The target is a helicase associated domain-containing protein from the Streptomyces griseus group, possibly a single domain of it.

Target sequence: MPTPGSKEGGRLPARERAFRRGLAAARSFLEREGHLDVPQRHIEAFDGDHVRLGQWLSNVRRRRSTLSP

Starting binder, a 94-residue minibinder: GKRVTIEQGSFRATISKETSLLELMRMFERQIRNVEGEGAKKIAKLLPLLNDVESKEDLLALIDFLIDRAKAMKDKEVEEALEIFKKALKAIMN

Predicted structure:
């Protein structure tokens, strides 16, 4: 059951930053490990912070594709 | 308006400023799935990342990430395909 208030497209600065941090963490993992088979609970230490990369990738991969008719 | 044609092997698409983000992402997916080889298959496994793209700027950032992966795999064919789409996308964003 969704719990949205009014329309929620995400706040541009916060959402854009989250996407870009996910990509940056993925790039960091890929550079080190040579692949993106990231365990779901993996946290990537990146740029003096911690990114829940495994959870982010899992969520992205499970989302319904907007590319399907 | 300005129209840009993307050609790579047998893949052809024409885009412009009027081309929606959804159409751009569909064309991009088609292009990548048209590239042969193990490198292209590995890049195609990352296409679900498109599900979090909400702007042409996000799409461009994702393509840059995939170019870096193609370079790391030393797969020039998929790298070239990605660069061609990137160039066309940048051309219509100006």
């Amino acid at each position: 059951m969704p719990t949205p208030g009014s329309k929620e497209g995400g706040r541009l600065p916060a959402r854009e930053r989250a996407f870009r941090r996910g990509l940056a963490a993925a790039r960091s993992f890929l550079e080190r490990e040579g692949h993106l088979d990231v365990p779901q609970r993996h946290i990537e230490a990146f740029d003096g912070d911690h990114v829940r990369l495994g959870q982010w990738l899992s969520n992205v991969r499970r989302r319904r594709s907007t590319l399907s008719p | 308006g300005k129209r840009v044609t993307i050609e790579q092997g047998s893949f052809r698409a024409t885009i412009s400023k009027e081309t929606s983000l959804l159409e751009l992402m569909r064309m991009f997916e088609r292009q990548i799935r048209n590239v042969e080889g193990e490198g292209a298959k590995k890049i195609a496994k990352l296409l679900p990342l498109l599900n979090d793209v909400e702007s042409k700027e996000d799409l461009l950032a994702l393509i840059d990430f995939l170019i870096d992966r193609a370079k790391a795999m030393k797969d020039k064919e998929v790298e070239e395909a990605l660069e061609i789409f990137k160039k066309a996308l940048k051309a219509i964003m100006n």

The site is largely helical. It presents the hydrophobic side chains F19, L23, L30, W56, L57 and V60, with L36 and L67 in loops, among E16 and many arginines. The binder meets it with three helices and a loop. All structures and effects on binding here are computed, and none has been measured. Each design is made from the best so far, the incumbent, and compared with it. Changes always name binder residues.

## Design 1: F65N

F65, in binder helix 3, rests against target L23, A26, R27 and L36. Replacing it with asparagine brings a large predicted loss. The variant cannot be placed reliably on the target, probably because a small polar amide cannot cover this mostly nonpolar patch.

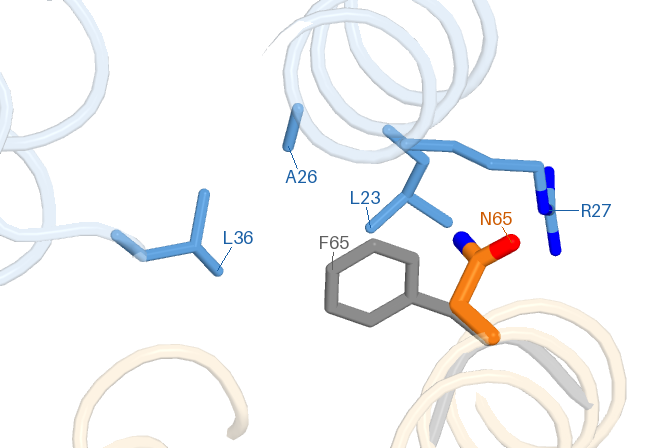
F65N laid onto the earlier design's pose, with the old side chain gray, the new one orange, and target L23, A26, R27 and L36 blue. These views use one predicted model apiece and draw its polar contacts as dashes; some don't hold up in repeat predictions, and the text doesn't count them.

## Design 2: R26I+P48Y

R26 in binder helix 1 grazes target T66, L67 and P69, while P48 in helix 2 lies against target R61. The pair ranks lower. The tyrosine reaches V60 and hydrogen-bonds to R61, but the isoleucine only brushes L67, and binder F65 loses target L36. Either change could be responsible.

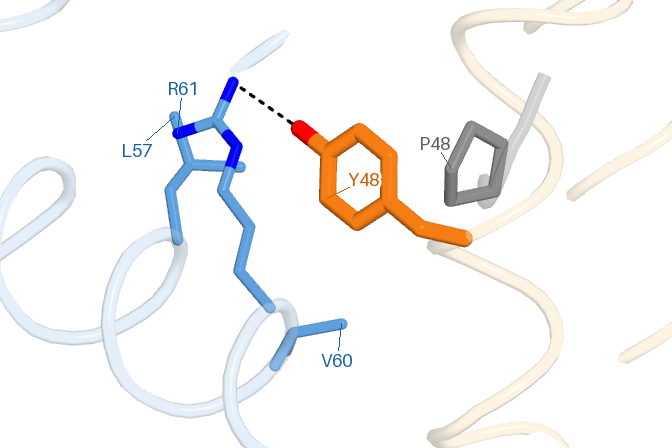
P48Y beside target L57, V60 and R61.

## Design 3: D58R

D58, in binder helix 3, touches target F19 and sits near the like charge of E16. With arginine here, predicted binding is weaker. A salt bridge to E16 forms, but the new charge approaches target R15, which loses its packing with binder E54. One repulsion seems to have been traded for another.

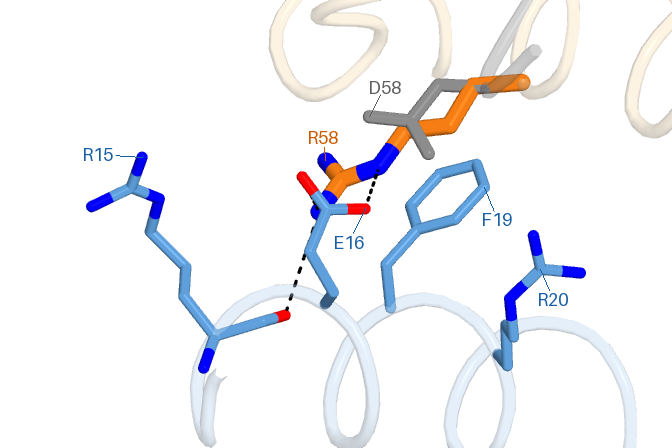
D58R with target R15, E16, F19 and R20.

## Design 4: G1S+P48F

The binder's terminal G1 has no lasting target contact, and P48 meets target R61. The result is a predicted gain, and this design becomes the incumbent. F48 lies against target R64 and makes a backbone hydrogen bond to it. Helix 2 gains contacts with target L23, L30 and L36, though some others lapse. Since S1 stays off the target, phenylalanine is the likelier cause.

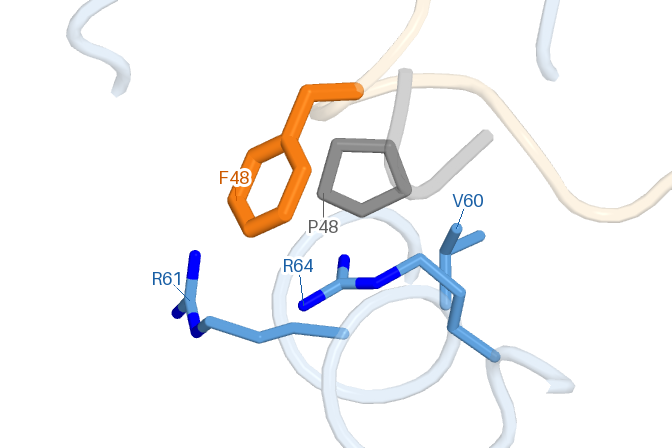
P48F near target V60, R61 and R64.

## Design 5: L22V+L49F

Binder L22, in helix 1, now skims target L67, and L49, in helix 2, lightly touches L36, L57 and V60. The modelled interaction gets much weaker. F49 presses on target L36, L57 and R61, but V22 disengages, and binder L46 and A61 lose target L30 and R20, respectively. The ring may displace its neighbors, though its effect is not isolated.

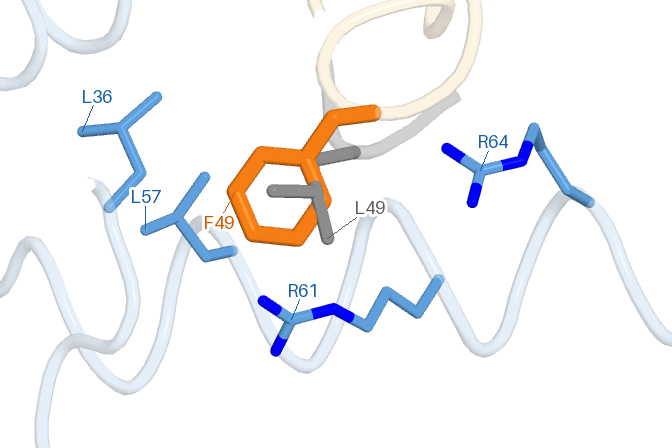
L49F among target L36, L57, R61 and R64.

## Design 6: L50F+A61E

L50 in binder helix 2 contacts target L23, L36 and W56, and A61 in helix 3 contacts R20. This combination is computed to be highly unfavorable, despite a new salt bridge from E61 to R20. F50 exchanges L36 for L57, and binder L46 loses target L30. One or both larger side chains may fit poorly.

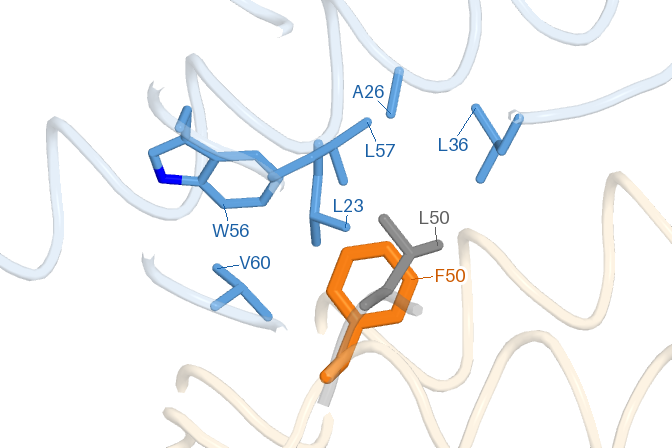
L50F with target L23, A26, L36, W56, L57 and V60.

## Design 7: R26L+N51L

Binder R26 has no persistent partner in the incumbent, and N51, in helix 2, brushes target V60, R64 and L67. The design ranks far lower. No dependable bound arrangement emerges, so contacts cannot explain the cost of swapping these polar residues for leucines.

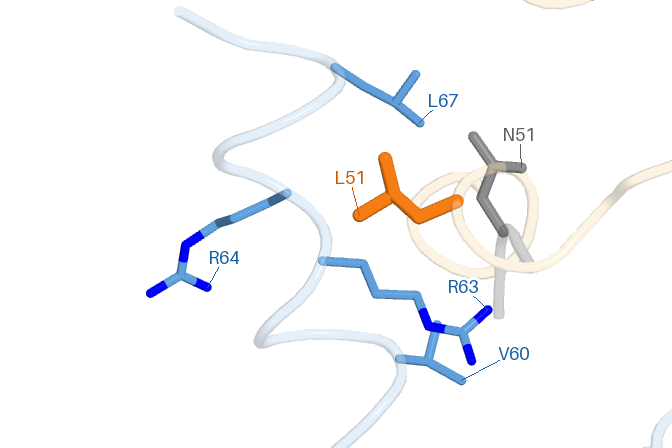
N51L near target V60, R63, R64 and L67.

## Design 8: R26L+L49M

The same change at R26 now accompanies methionine at L49, which sits loosely against target L36, L57 and V60. Predicted binding is far weaker, and the binder's placement is again uncertain. The shared R26L is a suspect, but it is not tested alone.

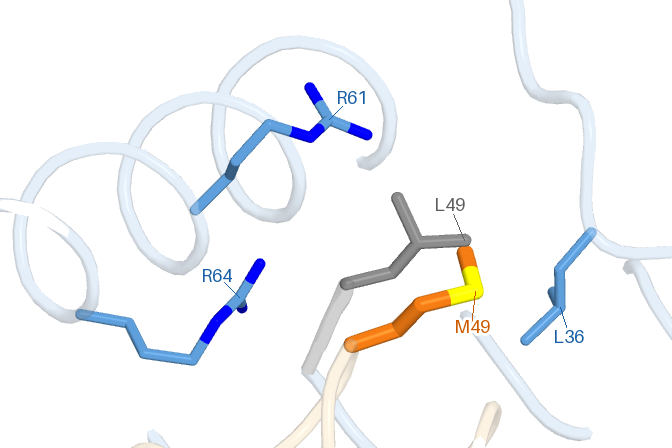
L49M beside target L36, R61 and R64.

## Design 9: M25K

M25, in binder helix 1, makes no sustained contact in the incumbent. With lysine the modelled interaction gets stronger, and the change is carried forward. K25 leans on target L67, and binder F48 settles onto L57, V60 and R61, while binder L46 and L50 give up some packing. The benefit may come partly from this reseating of helix 2.

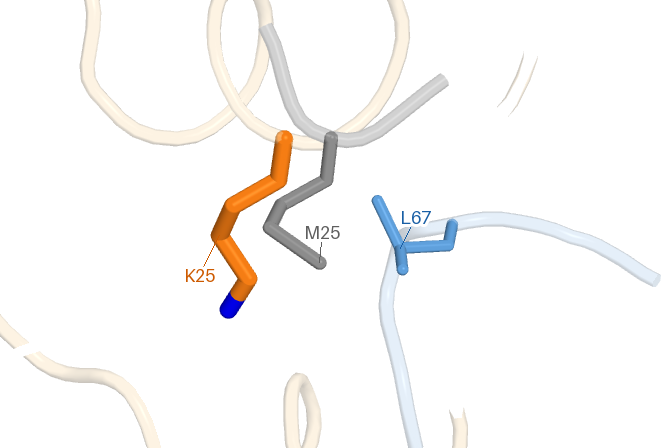
M25K next to target L67.

## Design 10: L22N+R26G

Binder L22 now rests on target T66, and R26 grazes T66 and L67. Predicted binding is essentially unchanged, so the incumbent stays. N22 keeps only a faint contact with T66 and G26 has none, suggesting that neither original side chain contributes much here.

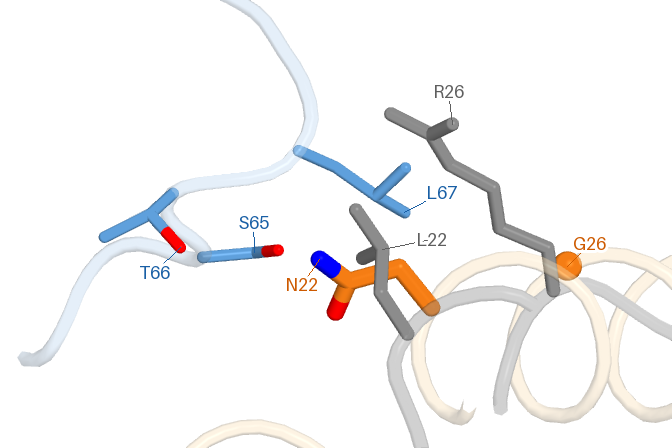
L22N+R26G with target S65, T66 and L67.

## Design 11: K25F

Phenylalanine replaces the binder lysine that lies against target L67. A predicted loss follows. F25 finds no stable partner, binder L50 loses L67, and binder D68 loses its packing with target R27. A rigid ring may suit this spot less well than a flexible chain.

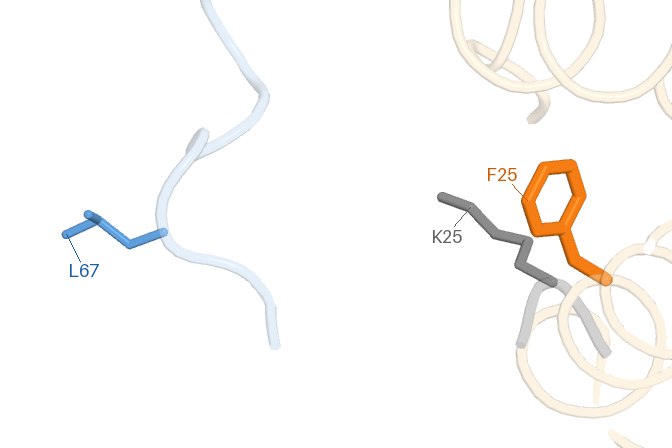
K25F and target L67.

## Design 12: F65Y

This change adds a hydroxyl to binder F65, currently nestled among target L23, A26, R27 and L30. The variant ranks much lower. Y65 keeps only L23 and R27. Binder R69 trades a hydrogen bond to the backbone of target G34 for a salt bridge with E31, whose charge also comes near binder D68. The patch apparently accommodates a polar tip poorly.

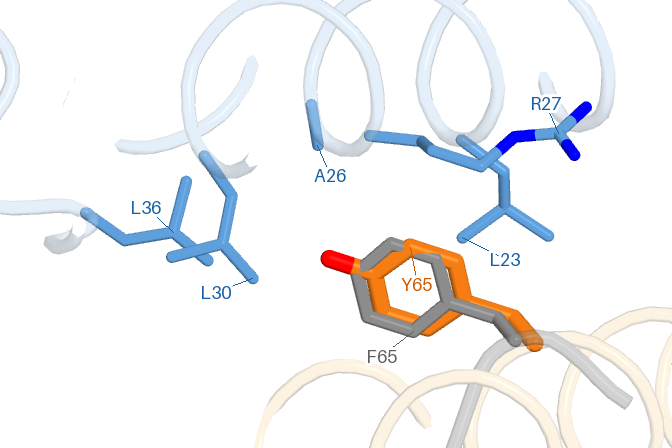
F65Y among target L23, A26, R27, L30 and L36.

## Design 13: L22E

Binder L22, in contact with target T66, becomes glutamate. The change is computed to be roughly neutral and is not kept. E22 makes no lasting contact, and binder K25 and L50 both leave target L67, which suggests that packing on this loop is not decisive by itself.

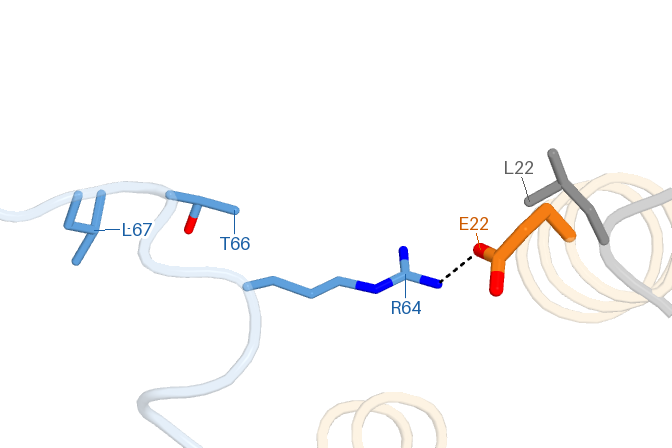
L22E near target R64, T66 and L67.

## Design 14: K25R+L46W

Binder K25 touches target L67, and L46, in helix 2, touches L36. Together the changes weaken predicted binding. W46 still meets only L36, R25 disengages, and binder L50, D52 and D68 each lose an interaction. The added bulk seems to buy nothing, though the two effects cannot be separated.

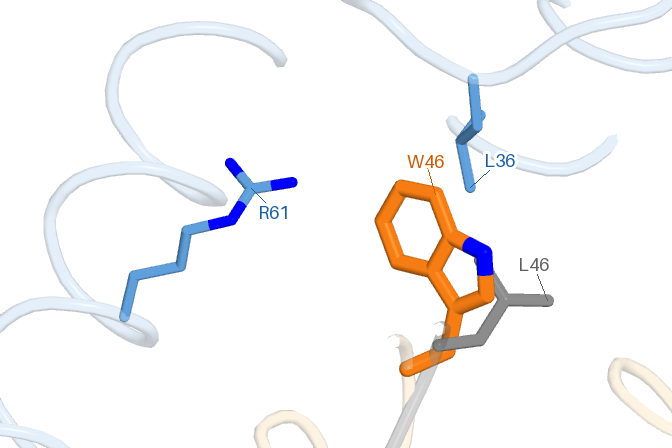
L46W beside target L36 and R61.

## Design 15: K25L+L49I

In the incumbent, K25 lies on target L67 and L49 on target W56. This design ranks about level and is not adopted. L25 has no regular contact, while I49 makes a backbone hydrogen bond to target R64. Binder L50 gains target L23, L36 and W56 as F48 loses L57, V60 and R61, shifts that plausibly cancel.

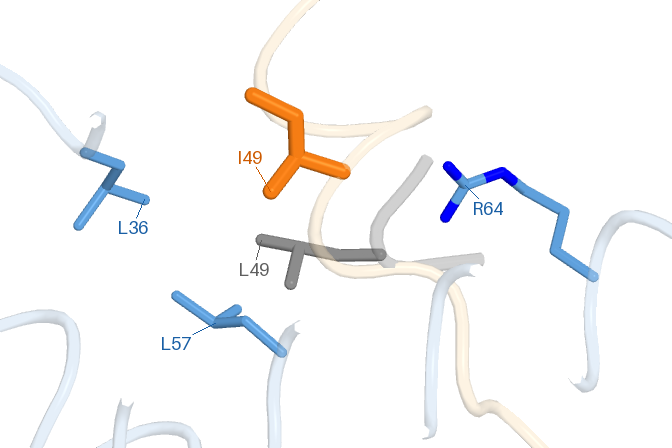
L49I, with the old binder laid onto the new pose, near target L36, L57 and R64.

## Design 16: D52G+D58M

D52, in binder helix 2, forms salt bridges with target R15 and R63, hydrogen-bonds to R15 and W56, and touches F19 and V60. Binder D58 still lies on F19, close to E16. Predicted binding is stronger, making this the incumbent. G52 retains only glancing contacts, but M58 spreads across target R15, E16 and F19, and binder L62 also reaches F19. Relieved repulsion and added nonpolar packing may outweigh the lost polar bonds, although neither change is tested alone.

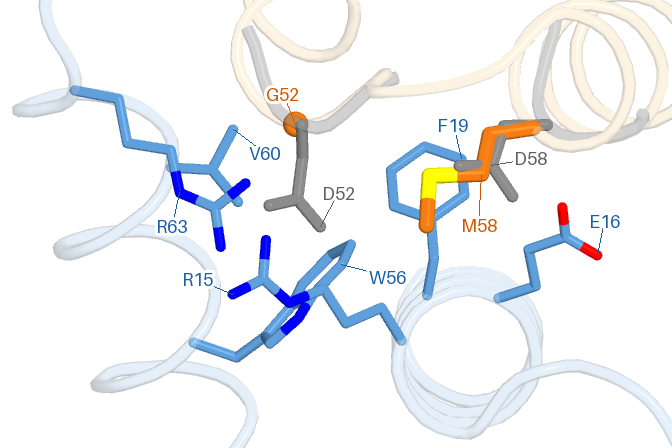
D52G+D58M with target R15, E16, F19, W56, V60 and R63.

## The resulting binder

Design 16 is the best overall. It carries G1S+M25K+P48F+D52G+D58M, ranks far higher than the start, and has a confidently predicted interface.

Final sequence: SKRVTIEQGSFRATISKETSLLELKRMFERQIRNVEGEGAKKIAKLLFLLNGVESKEMLLALIDFLIDRAKAMKDKEVEEALEIFKKALKAIMN

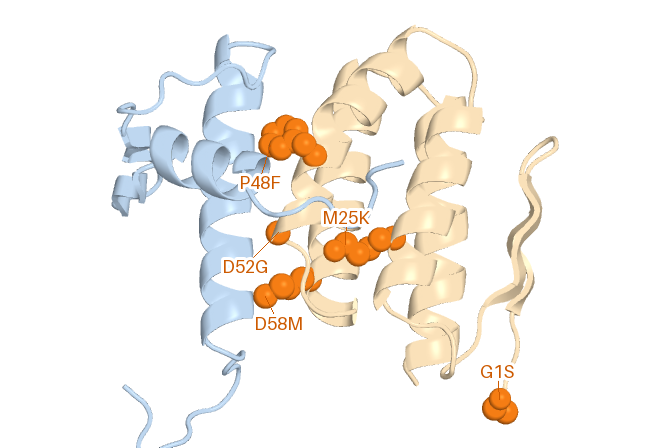
The whole final complex, with the target pale blue, the binder pale orange, and side chains that differ from the start as orange spheres.

The predictions favor a binder that covers the target's hydrophobic patches with well-fitted nonpolar side chains. The clearest case is phenylalanine at binder position 65, against target L23, A26 and R27, where both asparagine and tyrosine bring large predicted losses. Paired changes also support phenylalanine at 48, over target L57, V60 and R61, and methionine at 58, over F19, with glycine at 52. Lysine is favored at 25, beside target L67, while position 22 tolerates polar replacements. Around these contacts, binder E54 pairs with target R15 and R63, and binder D68 with R27.

The predictions disfavor arginine at 58, where the target presents both charges, and phenylalanine at 25. Less certainly, since these changes come in pairs, they disfavor aromatic replacements for the leucines at 46, 49 and 50, and leucine or isoleucine at 26. A new salt bridge alone is a poor guide, since several designs gain one and still rank lower.